Target: DUF1987 domain-containing protein, from Bacteroidota.

Target sequence: MESIQISATENSPEINFNINEGLFIIKGKSIVSEVDKFYAPILDWLQEFQTKATSEINFIFDLEYFNIFSSKRILFILYTLSDIRARGIDVRVTWYFSMEDDDMKEVGEDYACMVNIPFDFISKSVAHELI

Starting binder design: HDEEVPRRYRRDAFREARRMAEEFKRDYPNVETAEDVENAQEAVTLILDAATATDKEEKKAALRELIELVKRIGANRFAELVERKLAEV

In silico complex, binder last:
């Protein structure tokens, strides 16, 4: 199966699932209004990957922001990872949060309580973004 | 509809979902088979749906479906908690 890459937009995150490198990243903002249209192909890809995964997985959530409608789709991604882990594969989640954004860390902790996957929470400083 | 102010509303919803998921797990502790996993995942999905619902009819529908599921799998104390929450909507 092929790797999947979707460029970020103002309202949707970058998706970079590279099977050959074992790199799985969701990065940016998820504030799409038609959230199912954006996430359906991603979830379909993960459902296929679930049965084919054989190597250790570190799945990275590097989200600056997400709306209420994205919440369930993030949970479904986590359930697919949990199913892979149940097959005996070492799966972990890396959850980034800005040092000044306790809300994003707390939400990640709440997801960690809902699923059976080890989370690593990593703070990052405000990104260098000069005009 | 609520895109501009999602975080404050989101935090309360997620805290509620976590509390409900913890109560469910206390009443459904023995998750061993693939069927047990599916049941637990479906229950937590409905908990999140109910907690994050933006519309009363959507919330009621999720809570009714949750009650039906958790009674079927024998989590009857949790079902009573959910029935009380449904009555408050």
């Amino acid at each position: 199966m092929e790797s999947i890459q979707i460029s970020a937009t103002e309202n949707s995150p970058e998706i970079n699932f590279n099977i050959n490198e074992g790199l799985f990243i969701i990065k940016g903002k998820s504030i799409v209004s038609e959230v199912d249209k954006f996430y359906a192909p991603i979830l379909d890809w993960l459902q296929e990957f679930q049965t084919k995964a054989t190597s250790e997985i570190n799945f990275i959530f590097d989200l600056e922001y997400f709306n209420i409608f994205s919440s369930k789709r993030i949970l479904f991604i986590l359930y697919t990872l949990s199913d892979i882990r149940a097959r005996g594969i070492d799966v972990r989640v890396t959850w980034y949060f800005s040092m000044e954004d306790d809300d994003m860390k707390e939400v990640g902790e709440d997801y960690a309580c809902m699923v059976n996957i080890p989370f690593d929470f990593i703070s990052k400083s405000v990104a260098h973004e000069l005009i | 509809h609520d895109e501009e102010v999602p975080r404050r509303y989101r935090r309360d919803a997620f805290r509620e979902a976590r509390r409900m998921a913890e109560e469910f797990k206390r009443d459904y502790p023995n998750v061993e088979t693939a069927e047990d996993v599916e049941n637990a995942q479906e229950a937590v999905t409905l908990i999140l749906d109910a907690a994050t619902a933006t519309d009363k009819e959507e919330k009621k529908a999720a809570l009714r479906e949750l009650i039906e599921l958790v009674k079927r799998i024998g989590a009857n104390r949790f079902a009573e908690l959910v029935e009380r929450k449904l009555a408050e909507v």

The structures and binding outcomes described here are all computed, and only experiments could confirm them.

## Trial 1: A17G + K25E

There is reason to expect that A17G + K25E makes binding to the target much weaker. Both positions are on the binder's first helix. In the starting design, Ala17 only grazes the target's Met114, while the Lys25 side chain hydrogen-bonds to the backbone of the target's Cys113. With Gly17 and Glu25, the model no longer settles on a trustworthy docked position, so there are no new contacts to read. One possible reason is that Glu25 brings a negative charge to a stretch of target that already holds Asp110. The two mutations are not separated, and the starting design remains the best design so far.

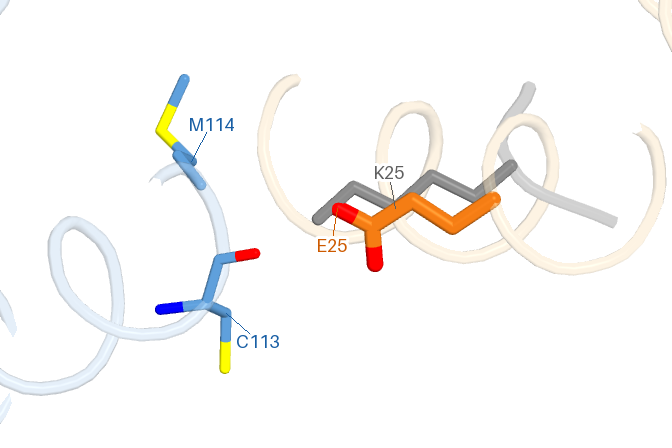
K25E in close-up, with the old side chain in gray, the new one in orange, and the target's Cys113 and Met114 in blue. The close-ups each come from a single predicted structure, whose polar contacts are dashed; only those that persist from model to model count as bonds in the text.

## Trial 2: R7E + Q41H + T52F

So here's the deal with the R7E + Q41H + T52F variant: it is predicted to bind the target much worse. Arg7, on helix 1, lightly touches the target's Tyr65; Glu7 sits near the target's Asp101 and Asp103, where like charges probably repel. On helix 2, Gln41 packs on Tyr79, makes a backbone hydrogen bond to it, and hydrogen-bonds to Asp83. His41 keeps only the packing. Phe52 still covers Ile68, as Thr52 did, and adds Ser71, while the binder's Leu48 gains Met114. Those gains don't rescue the design, and none of the three mutations is kept.

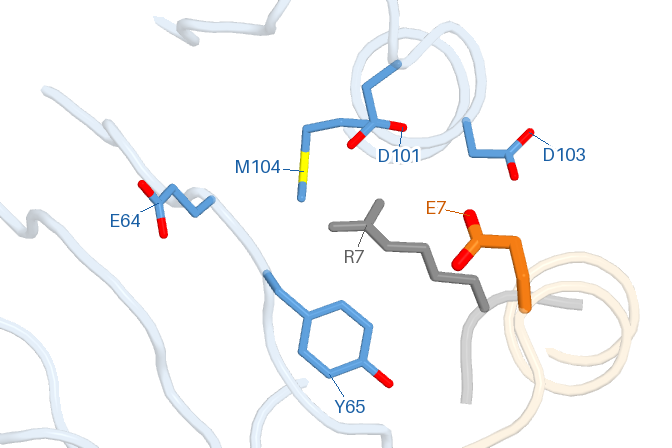
R7E in close-up, with the target's Glu64, Tyr65, Asp101, Asp103 and Met104.

## Trial 3: F14A + T54V

Here's my read on F14A + T54V: probably no real difference in affinity. Phe14, in helix 1, packs on the target's Ser71, Val107, Asp110 and Tyr111; the much smaller Ala14 reaches only Val107 and Asp110. Val54, in a loop, packs on Phe69, where Thr54 had no steady partner. Elsewhere, the binder's Arg10 picks up Tyr65 and Phe66, including a side-chain hydrogen bond to the backbone of Phe66. Arg11 loses its salt bridge with Glu106, and Gln41 loses its backbone hydrogen bond to Tyr79. The gains may simply offset the losses. The best design so far is unchanged.

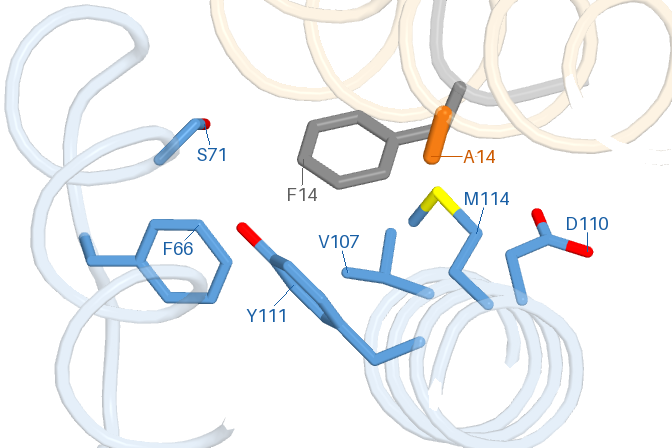
F14A in close-up, with the target's Phe66, Ser71, Val107, Asp110, Tyr111 and Met114.

## Trial 4: E4A + R7K + R18W

The E4A + R7K + R18W variant's affinity for the target is predicted to decrease sharply. Position 4, in the leading loop, has no steady contact before or after. Lys7 does well on paper, packing on the target's Tyr65 and forming a salt bridge with Asp101. Arg18, on helix 1, packs on Asp110 and Cys113 and pairs its charge with Asp110. Trp18 packs on Asp110, Tyr111 and Met114, but its uncharged ring cannot replace that salt bridge, which may be part of the problem. The binder's Arg11 also loses its salt bridge with Glu106, and Gln41 its hydrogen bond to Asp83, while Thr52 gains Phe69. Nothing is carried forward.

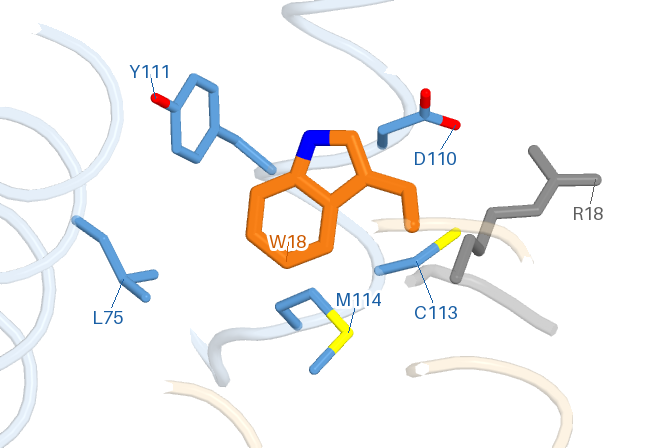
R18W in close-up, with the target's Leu75, Asp110, Tyr111, Cys113 and Met114.

## Trial 5: R10V + R18F + Q41F

Grafting R10V + R18F + Q41F onto the best design so far is predicted to loosen its grip on the target badly. Before the change, Arg10 packs on the target's Ile68, Arg18 forms its salt bridge with Asp110, and Gln41 holds Tyr79 and Asp83. All three become hydrophobic, and the model loses confidence in where the binder sits. Val10, Phe18 and Phe41 cannot make the charged or polar side-chain contacts they replace, a likely cost near acidic residues such as Asp110 and Asp83. Which mutation matters most can't be told. The best design so far stands.

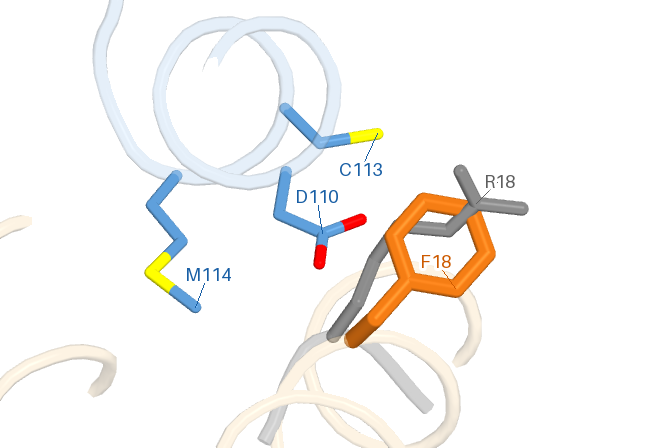
R18F in close-up, with the target's Asp110, Cys113 and Met114.

## Trial 6: E3I + R15M

There is reason to expect that E3I + R15M makes binding to the target neither stronger nor weaker. Position 3, in the leading loop, has no steady contact with either residue. Arg15, on helix 1, forms a salt bridge with the target's Glu106; Met15 gives that up and only brushes Asp110. Meanwhile the binder's Arg10 gains packing on Phe66 and a side-chain hydrogen bond to its backbone, which may make up for the lost charge pair. The mutations are not kept.

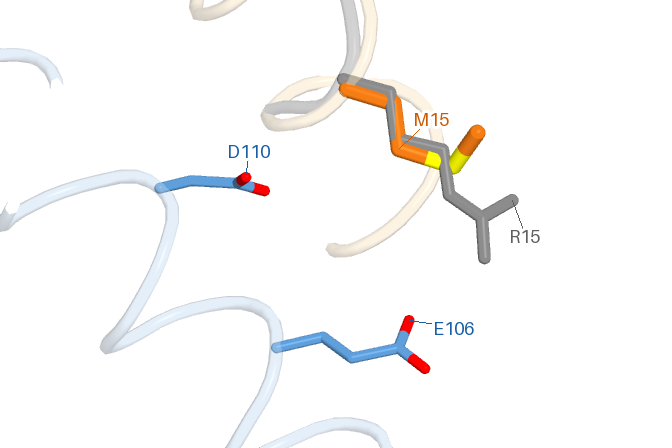
R15M in close-up, with the target's Glu106 and Asp110.

## Trial 7: R10T + T52Y

So here's the deal with the R10T + T52Y variant: it is predicted to bind the target much worse. Arg10 on helix 1 and Thr52 on helix 2 both pack on the target's Ile68 in the best design so far. Thr10 is far shorter than arginine, and Tyr52 far bulkier than threonine. The model finds no docked arrangement it trusts, so the contacts can't say which swap does the harm. Changing the size of both neighbors of Ile68 at once may spoil the fit there. Neither mutation is carried forward.

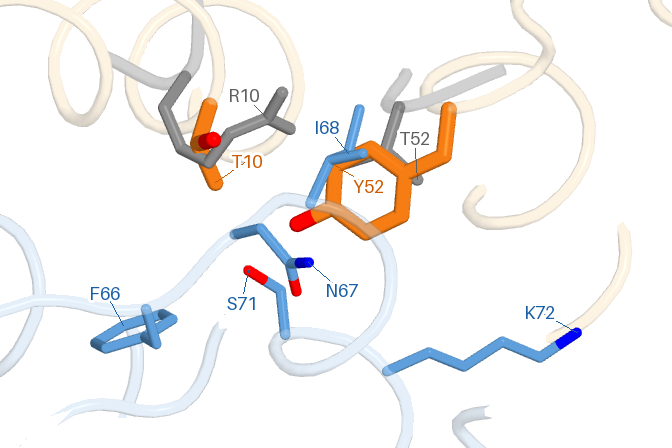
T52Y + R10T in close-up, with the target's Phe66, Asn67, Ile68, Ser71 and Lys72.

## Trial 8: R10N + T52F

Here's my read on R10N + T52F: probably a loss in affinity. The same two positions change again, this time with a readable pose. Asn10 has no steady contact, so Arg10's packing on the target's Ile68 is gone. Phe52 keeps Ile68 and adds Ser71. The binder's Phe14 gains Phe66, and Leu48 gains Lys72. Asparagine may be too short to cover what arginine covered, though Phe52 could also contribute to the loss. The best design so far does not change.

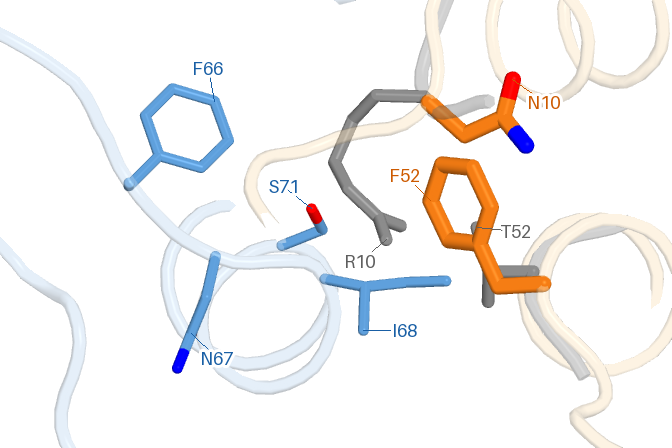
T52F + R10N in close-up, with the target's Phe66, Asn67, Ile68 and Ser71.

## Trial 9: R11Y + F14Y + T54R

The R11Y + F14Y + T54R variant's affinity for the target is predicted to increase. Arg11, on helix 1, packs on the target's Asp103 and forms salt bridges with Asp103 and Glu106; Tyr11 trades these for packing on Asp103 and Val107. Tyr14 keeps all of Phe14's packing and adds a hydrogen bond to Ser71, something phenylalanine's plain ring cannot do. In the loop, Arg54 packs on Phe69. The binder's Arg15 also gains a backbone hydrogen bond to Asp110, and the Lys25 side chain one to the backbone of Met114. The gain belongs to the set, not to any one member. All three mutations are carried forward in the new best design so far.

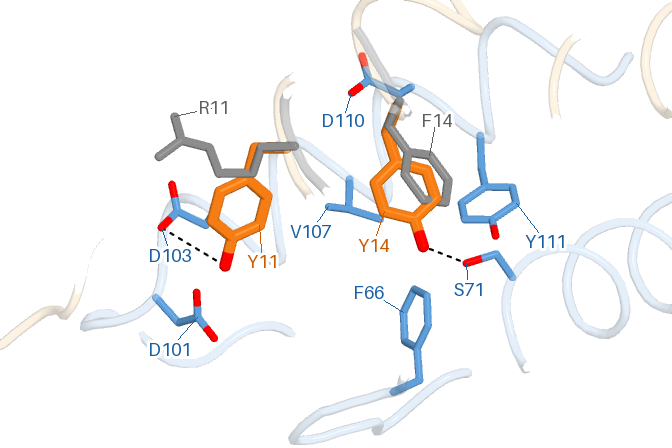
F14Y + R11Y in close-up, with the target's Phe66, Ser71, Asp101, Asp103, Val107, Asp110 and Tyr111.

## Trial 10: Y9F + Y14H

Grafting Y9F + Y14H onto the best design so far is predicted to improve its grip on the target. Tyr9, on helix 1, barely meets the target's Ile68, and Phe9 has no steady contact. His14 keeps Tyr14's packing on Ser71, Val107, Asp110 and Tyr111, and its hydrogen bond to Ser71. It adds packing on Phe66 and a hydrogen bond to Tyr111. Histidine is both aromatic and polar, which probably suits this mixed patch, though the pair was tested together. Phe9 and His14 join the best design so far.

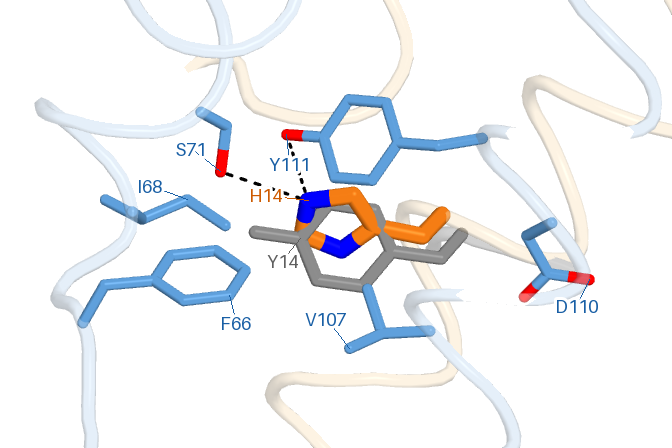
Y14H in close-up, with the target's Phe66, Ile68, Ser71, Val107, Asp110 and Tyr111.

## Trial 11: R10K + R18E + K25L

There is reason to expect that R10K + R18E + K25L makes binding to the target much weaker. All three positions are on helix 1. Arg10 now packs on the target's Tyr65, Arg18 on Asp110 and Cys113, and the Lys25 side chain hydrogen-bonds to the backbone of Cys113. After the change, no docked position is predicted with confidence. Glu18 would place a negative charge where arginine sat against Asp110, so repulsion is a reasonable suspect. The other two mutations can't be cleared, and none is kept.

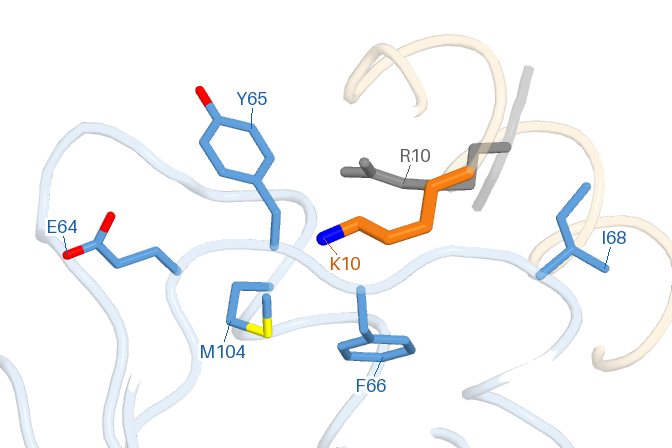
R10K in close-up, with the target's Glu64, Tyr65, Phe66, Ile68 and Met104.

## Trial 12: R10L + Y11R

So here's the deal with the R10L + Y11R variant: it is predicted to bind the target better. Arg10 packs on the target's Tyr65, whereas Leu10 packs on Phe66, Ile68 and Val107, a hydrophobic group that should suit a greasy side chain. Position 11 returns to arginine, which packs on Asp103 and Glu106 and regains a salt bridge with Asp103. There is a price: the binder's His14 loses its packing on Phe66 and its hydrogen bond to Tyr111. The shares of Leu10 and Arg11 aren't separated. Both are carried forward.

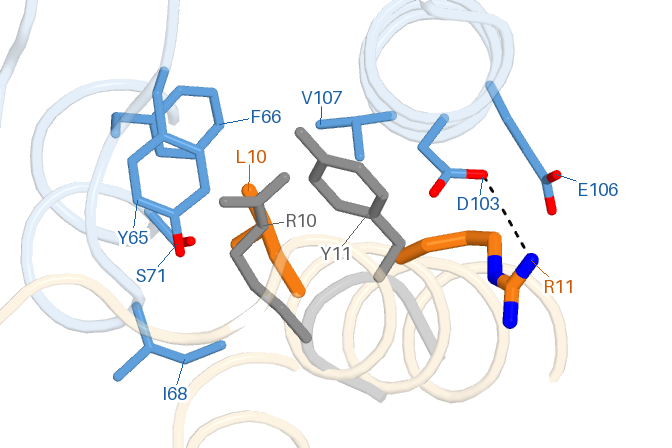
R10L + Y11R in close-up, with the target's Tyr65, Phe66, Ile68, Ser71, Asp103, Glu106 and Val107.

## Trial 13: D2Y + K25F

Here's my read on D2Y + K25F: probably no real difference in affinity. Asp2, in the leading loop, only skims the target's Phe69, and Tyr2 finds nothing steady. Phe25 gives up Lys25's side-chain hydrogen bonds to the backbones of Cys113 and Met114, leaving light touches on both. The binder's Gln41 gains a backbone hydrogen bond to Tyr79, while Arg11 loses its packing on Glu106. Lys25's hydrogen bonds look helpful but not essential here. The best design so far keeps Asp2 and Lys25.

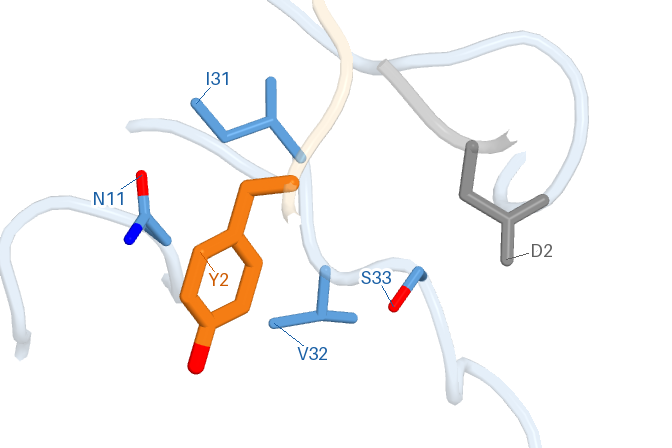
D2Y in close-up, with the old binder laid onto the new pose and the target's Asn11, Ile31, Val32 and Ser33.

## Trial 14: L10A + H14N

The L10A + H14N variant's affinity for the target is predicted to decrease. Ala10 keeps Phe66 but loses Ile68 and Val107, both covered by Leu10. Asn14 keeps the hydrogen bond to the target's Ser71 and the packing on Tyr111, but drops Val107 and Asp110. Both new side chains are smaller, and Val107 loses two partners at once, which probably weakens the hydrophobic contact. Lys25 also loses its hydrogen bond to the backbone of Met114, while Leu48 gains Lys72. Leu10 and His14 stay.

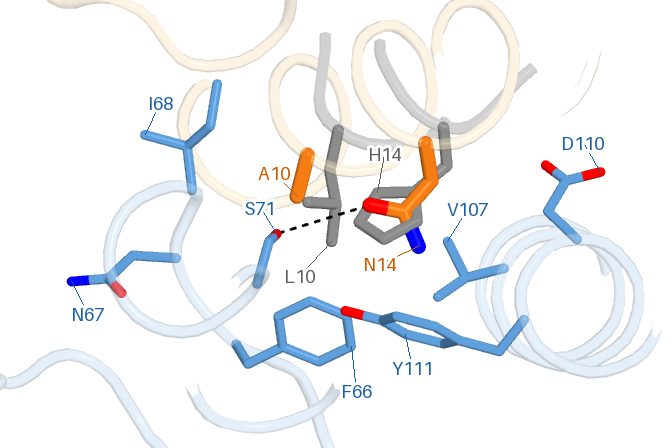
H14N + L10A in close-up, with the target's Phe66, Asn67, Ile68, Ser71, Val107, Asp110 and Tyr111.

## Trial 15: E4R + R8M

Grafting E4R + R8M onto the best design so far is predicted to leave its grip on the target unchanged. Glu4, in the leading loop, lightly touches the target's Ile31 and Tyr65; Arg8, on helix 1, lightly touches Asp103. Arg4 and Met8 have no steady contact. With so little at stake in either place, a flat result makes sense. Neither mutation is kept.

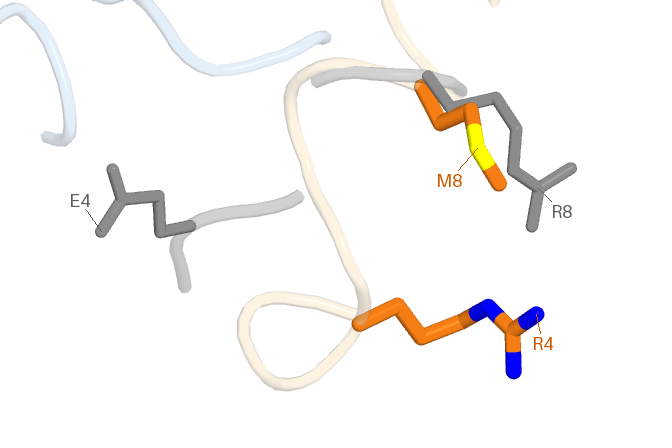
E4R + R8M in close-up, with the old binder laid onto the new pose and no target residue close enough to be drawn.

## Trial 16: E4R + K25M

There is reason to expect that E4R + K25M makes binding to the target neither stronger nor weaker. Arg4 makes the same faint contacts with the target's Ile31 and Tyr65 as Glu4 did. Met25 loses the hydrogen bonds from Lys25's side chain to the backbones of Cys113 and Met114, and just grazes Cys113. Those bonds again appear to add little on their own. The best design so far is unchanged.

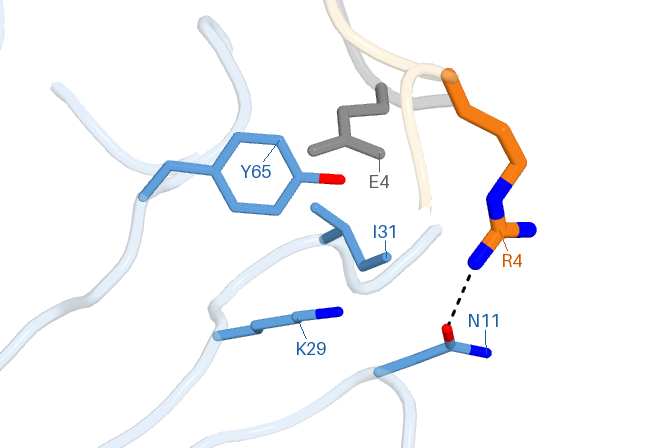
E4R in close-up, with the target's Asn11, Lys29, Ile31 and Tyr65.

## Trial 17: H14I + Q41R + L48F

So here's the deal with the H14I + Q41R + L48F variant: it is predicted to bind the target about the same. Ile14 keeps packing on Val107 and Tyr111 but loses Asp110 and the hydrogen bond to Ser71. Arg41 still packs on Tyr79, hydrogen-bonds to its backbone, and forms a salt bridge with Asp83. Phe48, on helix 2, packs on Ser71, Lys72, Leu75, Tyr111 and Met114, where Leu48 has only Ser71 and Leu75. Nearby contacts of Leu10, Arg15, Arg18 and Lys25 shift in both directions. The broader reach of Phe48 may be paying for what Ile14 gives up. None of the three is carried forward.

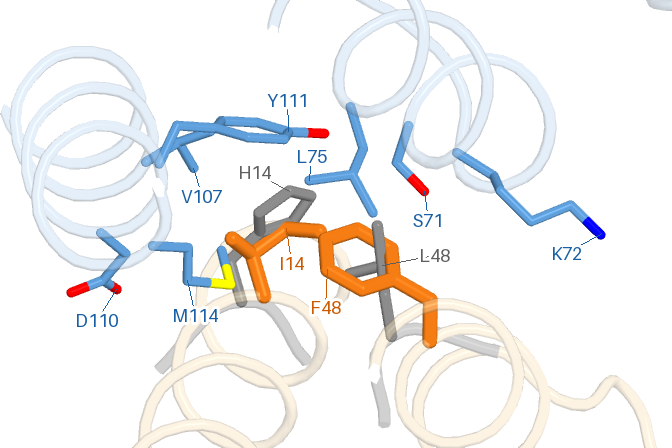
H14I + L48F in close-up, with the target's Ser71, Lys72, Leu75, Val107, Asp110, Tyr111 and Met114.

## Trial 18: R7N + Q41V

Here's my read on R7N + Q41V: probably a loss in affinity. Arg7 now packs on the target's Tyr65, hydrogen-bonds to the backbone of Glu64, and forms a salt bridge with Asp101. Asn7 packs on Tyr65 and Asp103 and hydrogen-bonds to Asp101, but has no charge to pair with it. Val41 keeps Tyr79 and loses the hydrogen bond to Asp83. Losing polar partners at both acidic residues is a likely cause. Contacts made by Lys25, Val44 and Thr45 thin out too. Arg7 and Gln41 stay.

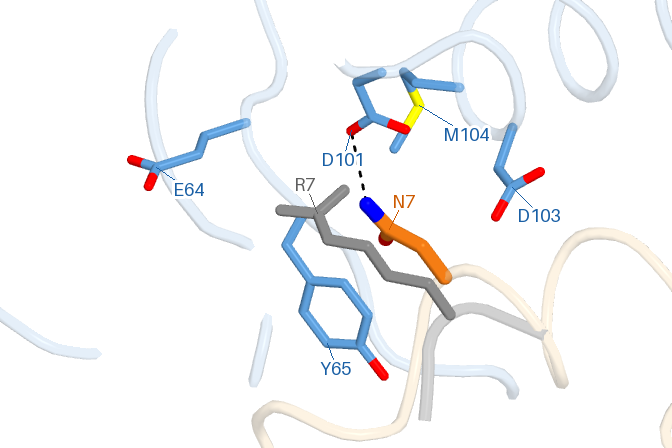
R7N in close-up, with the target's Glu64, Tyr65, Asp101, Asp103 and Met104.

## The final design

The best design overall is the one reached in trial 12. It differs from the starting design by Y9F + R10L + F14H + T54R, and is predicted to bind far better, with a confidently modelled interface.

Final binder design: HDEEVPRRFLRDAHREARRMAEEFKRDYPNVETAEDVENAQEAVTLILDAATARDKEEKKAALRELIELVKRIGANRFAELVERKLAEV

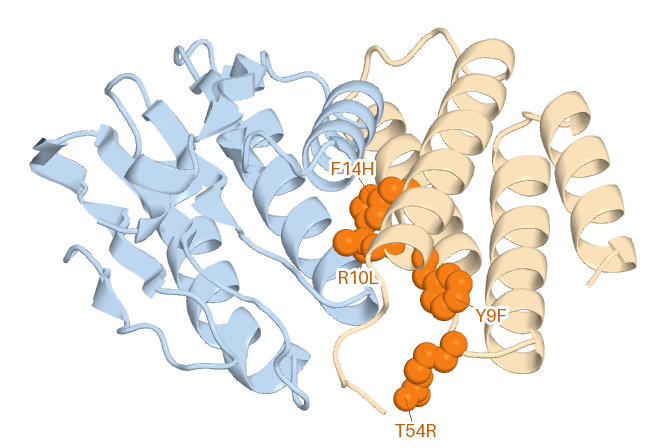
The whole final complex, with the target in pale blue, the binder in pale orange, and the side chains that differ from the start as orange spheres.

## What this target wants from a binder

The predictions favor a first helix that pairs positive charge with the target's acids and puts a hydrophobic side chain between them. Arg7 faces Asp101 and Arg18 faces Asp110. Every design that replaces Arg18 is predicted to be far worse, and every one that replaces Arg7 is worse or far worse, though always with other mutations present. Glutamate at either place looks especially risky. Arg11 suits Asp103, but tyrosine also appears there in an improved design. Arg15 pairs with Glu106, yet methionine is tolerated.

Position 10 favors leucine against Phe66, Ile68 and Val107; small or short polar residues there appear only in weaker designs. Position 14 is more forgiving. Histidine does best in context, bridging Ser71 and the packing around Val107 and Tyr111, but alanine and isoleucine also appear in designs that hold level.

On helix 2, position 41 favors a polar side chain that reaches Asp83, either glutamine or arginine. Position 48 accepts leucine or phenylalanine. Thr52 is best left small against Ile68, since the designs with an aromatic there all fare worse, again with companions. Asp49 pairs with Lys72, and Val44 and Thr45 pack nearby, but none of these three was varied.

Lys25 is useful rather than vital: phenylalanine and methionine are tolerated, while glutamate and leucine occur only in designs that fail badly. In the loop, Arg54 packs on Phe69. Positions 2, 3, 4 and 8 hardly engage the target, so changes there are expected to matter little.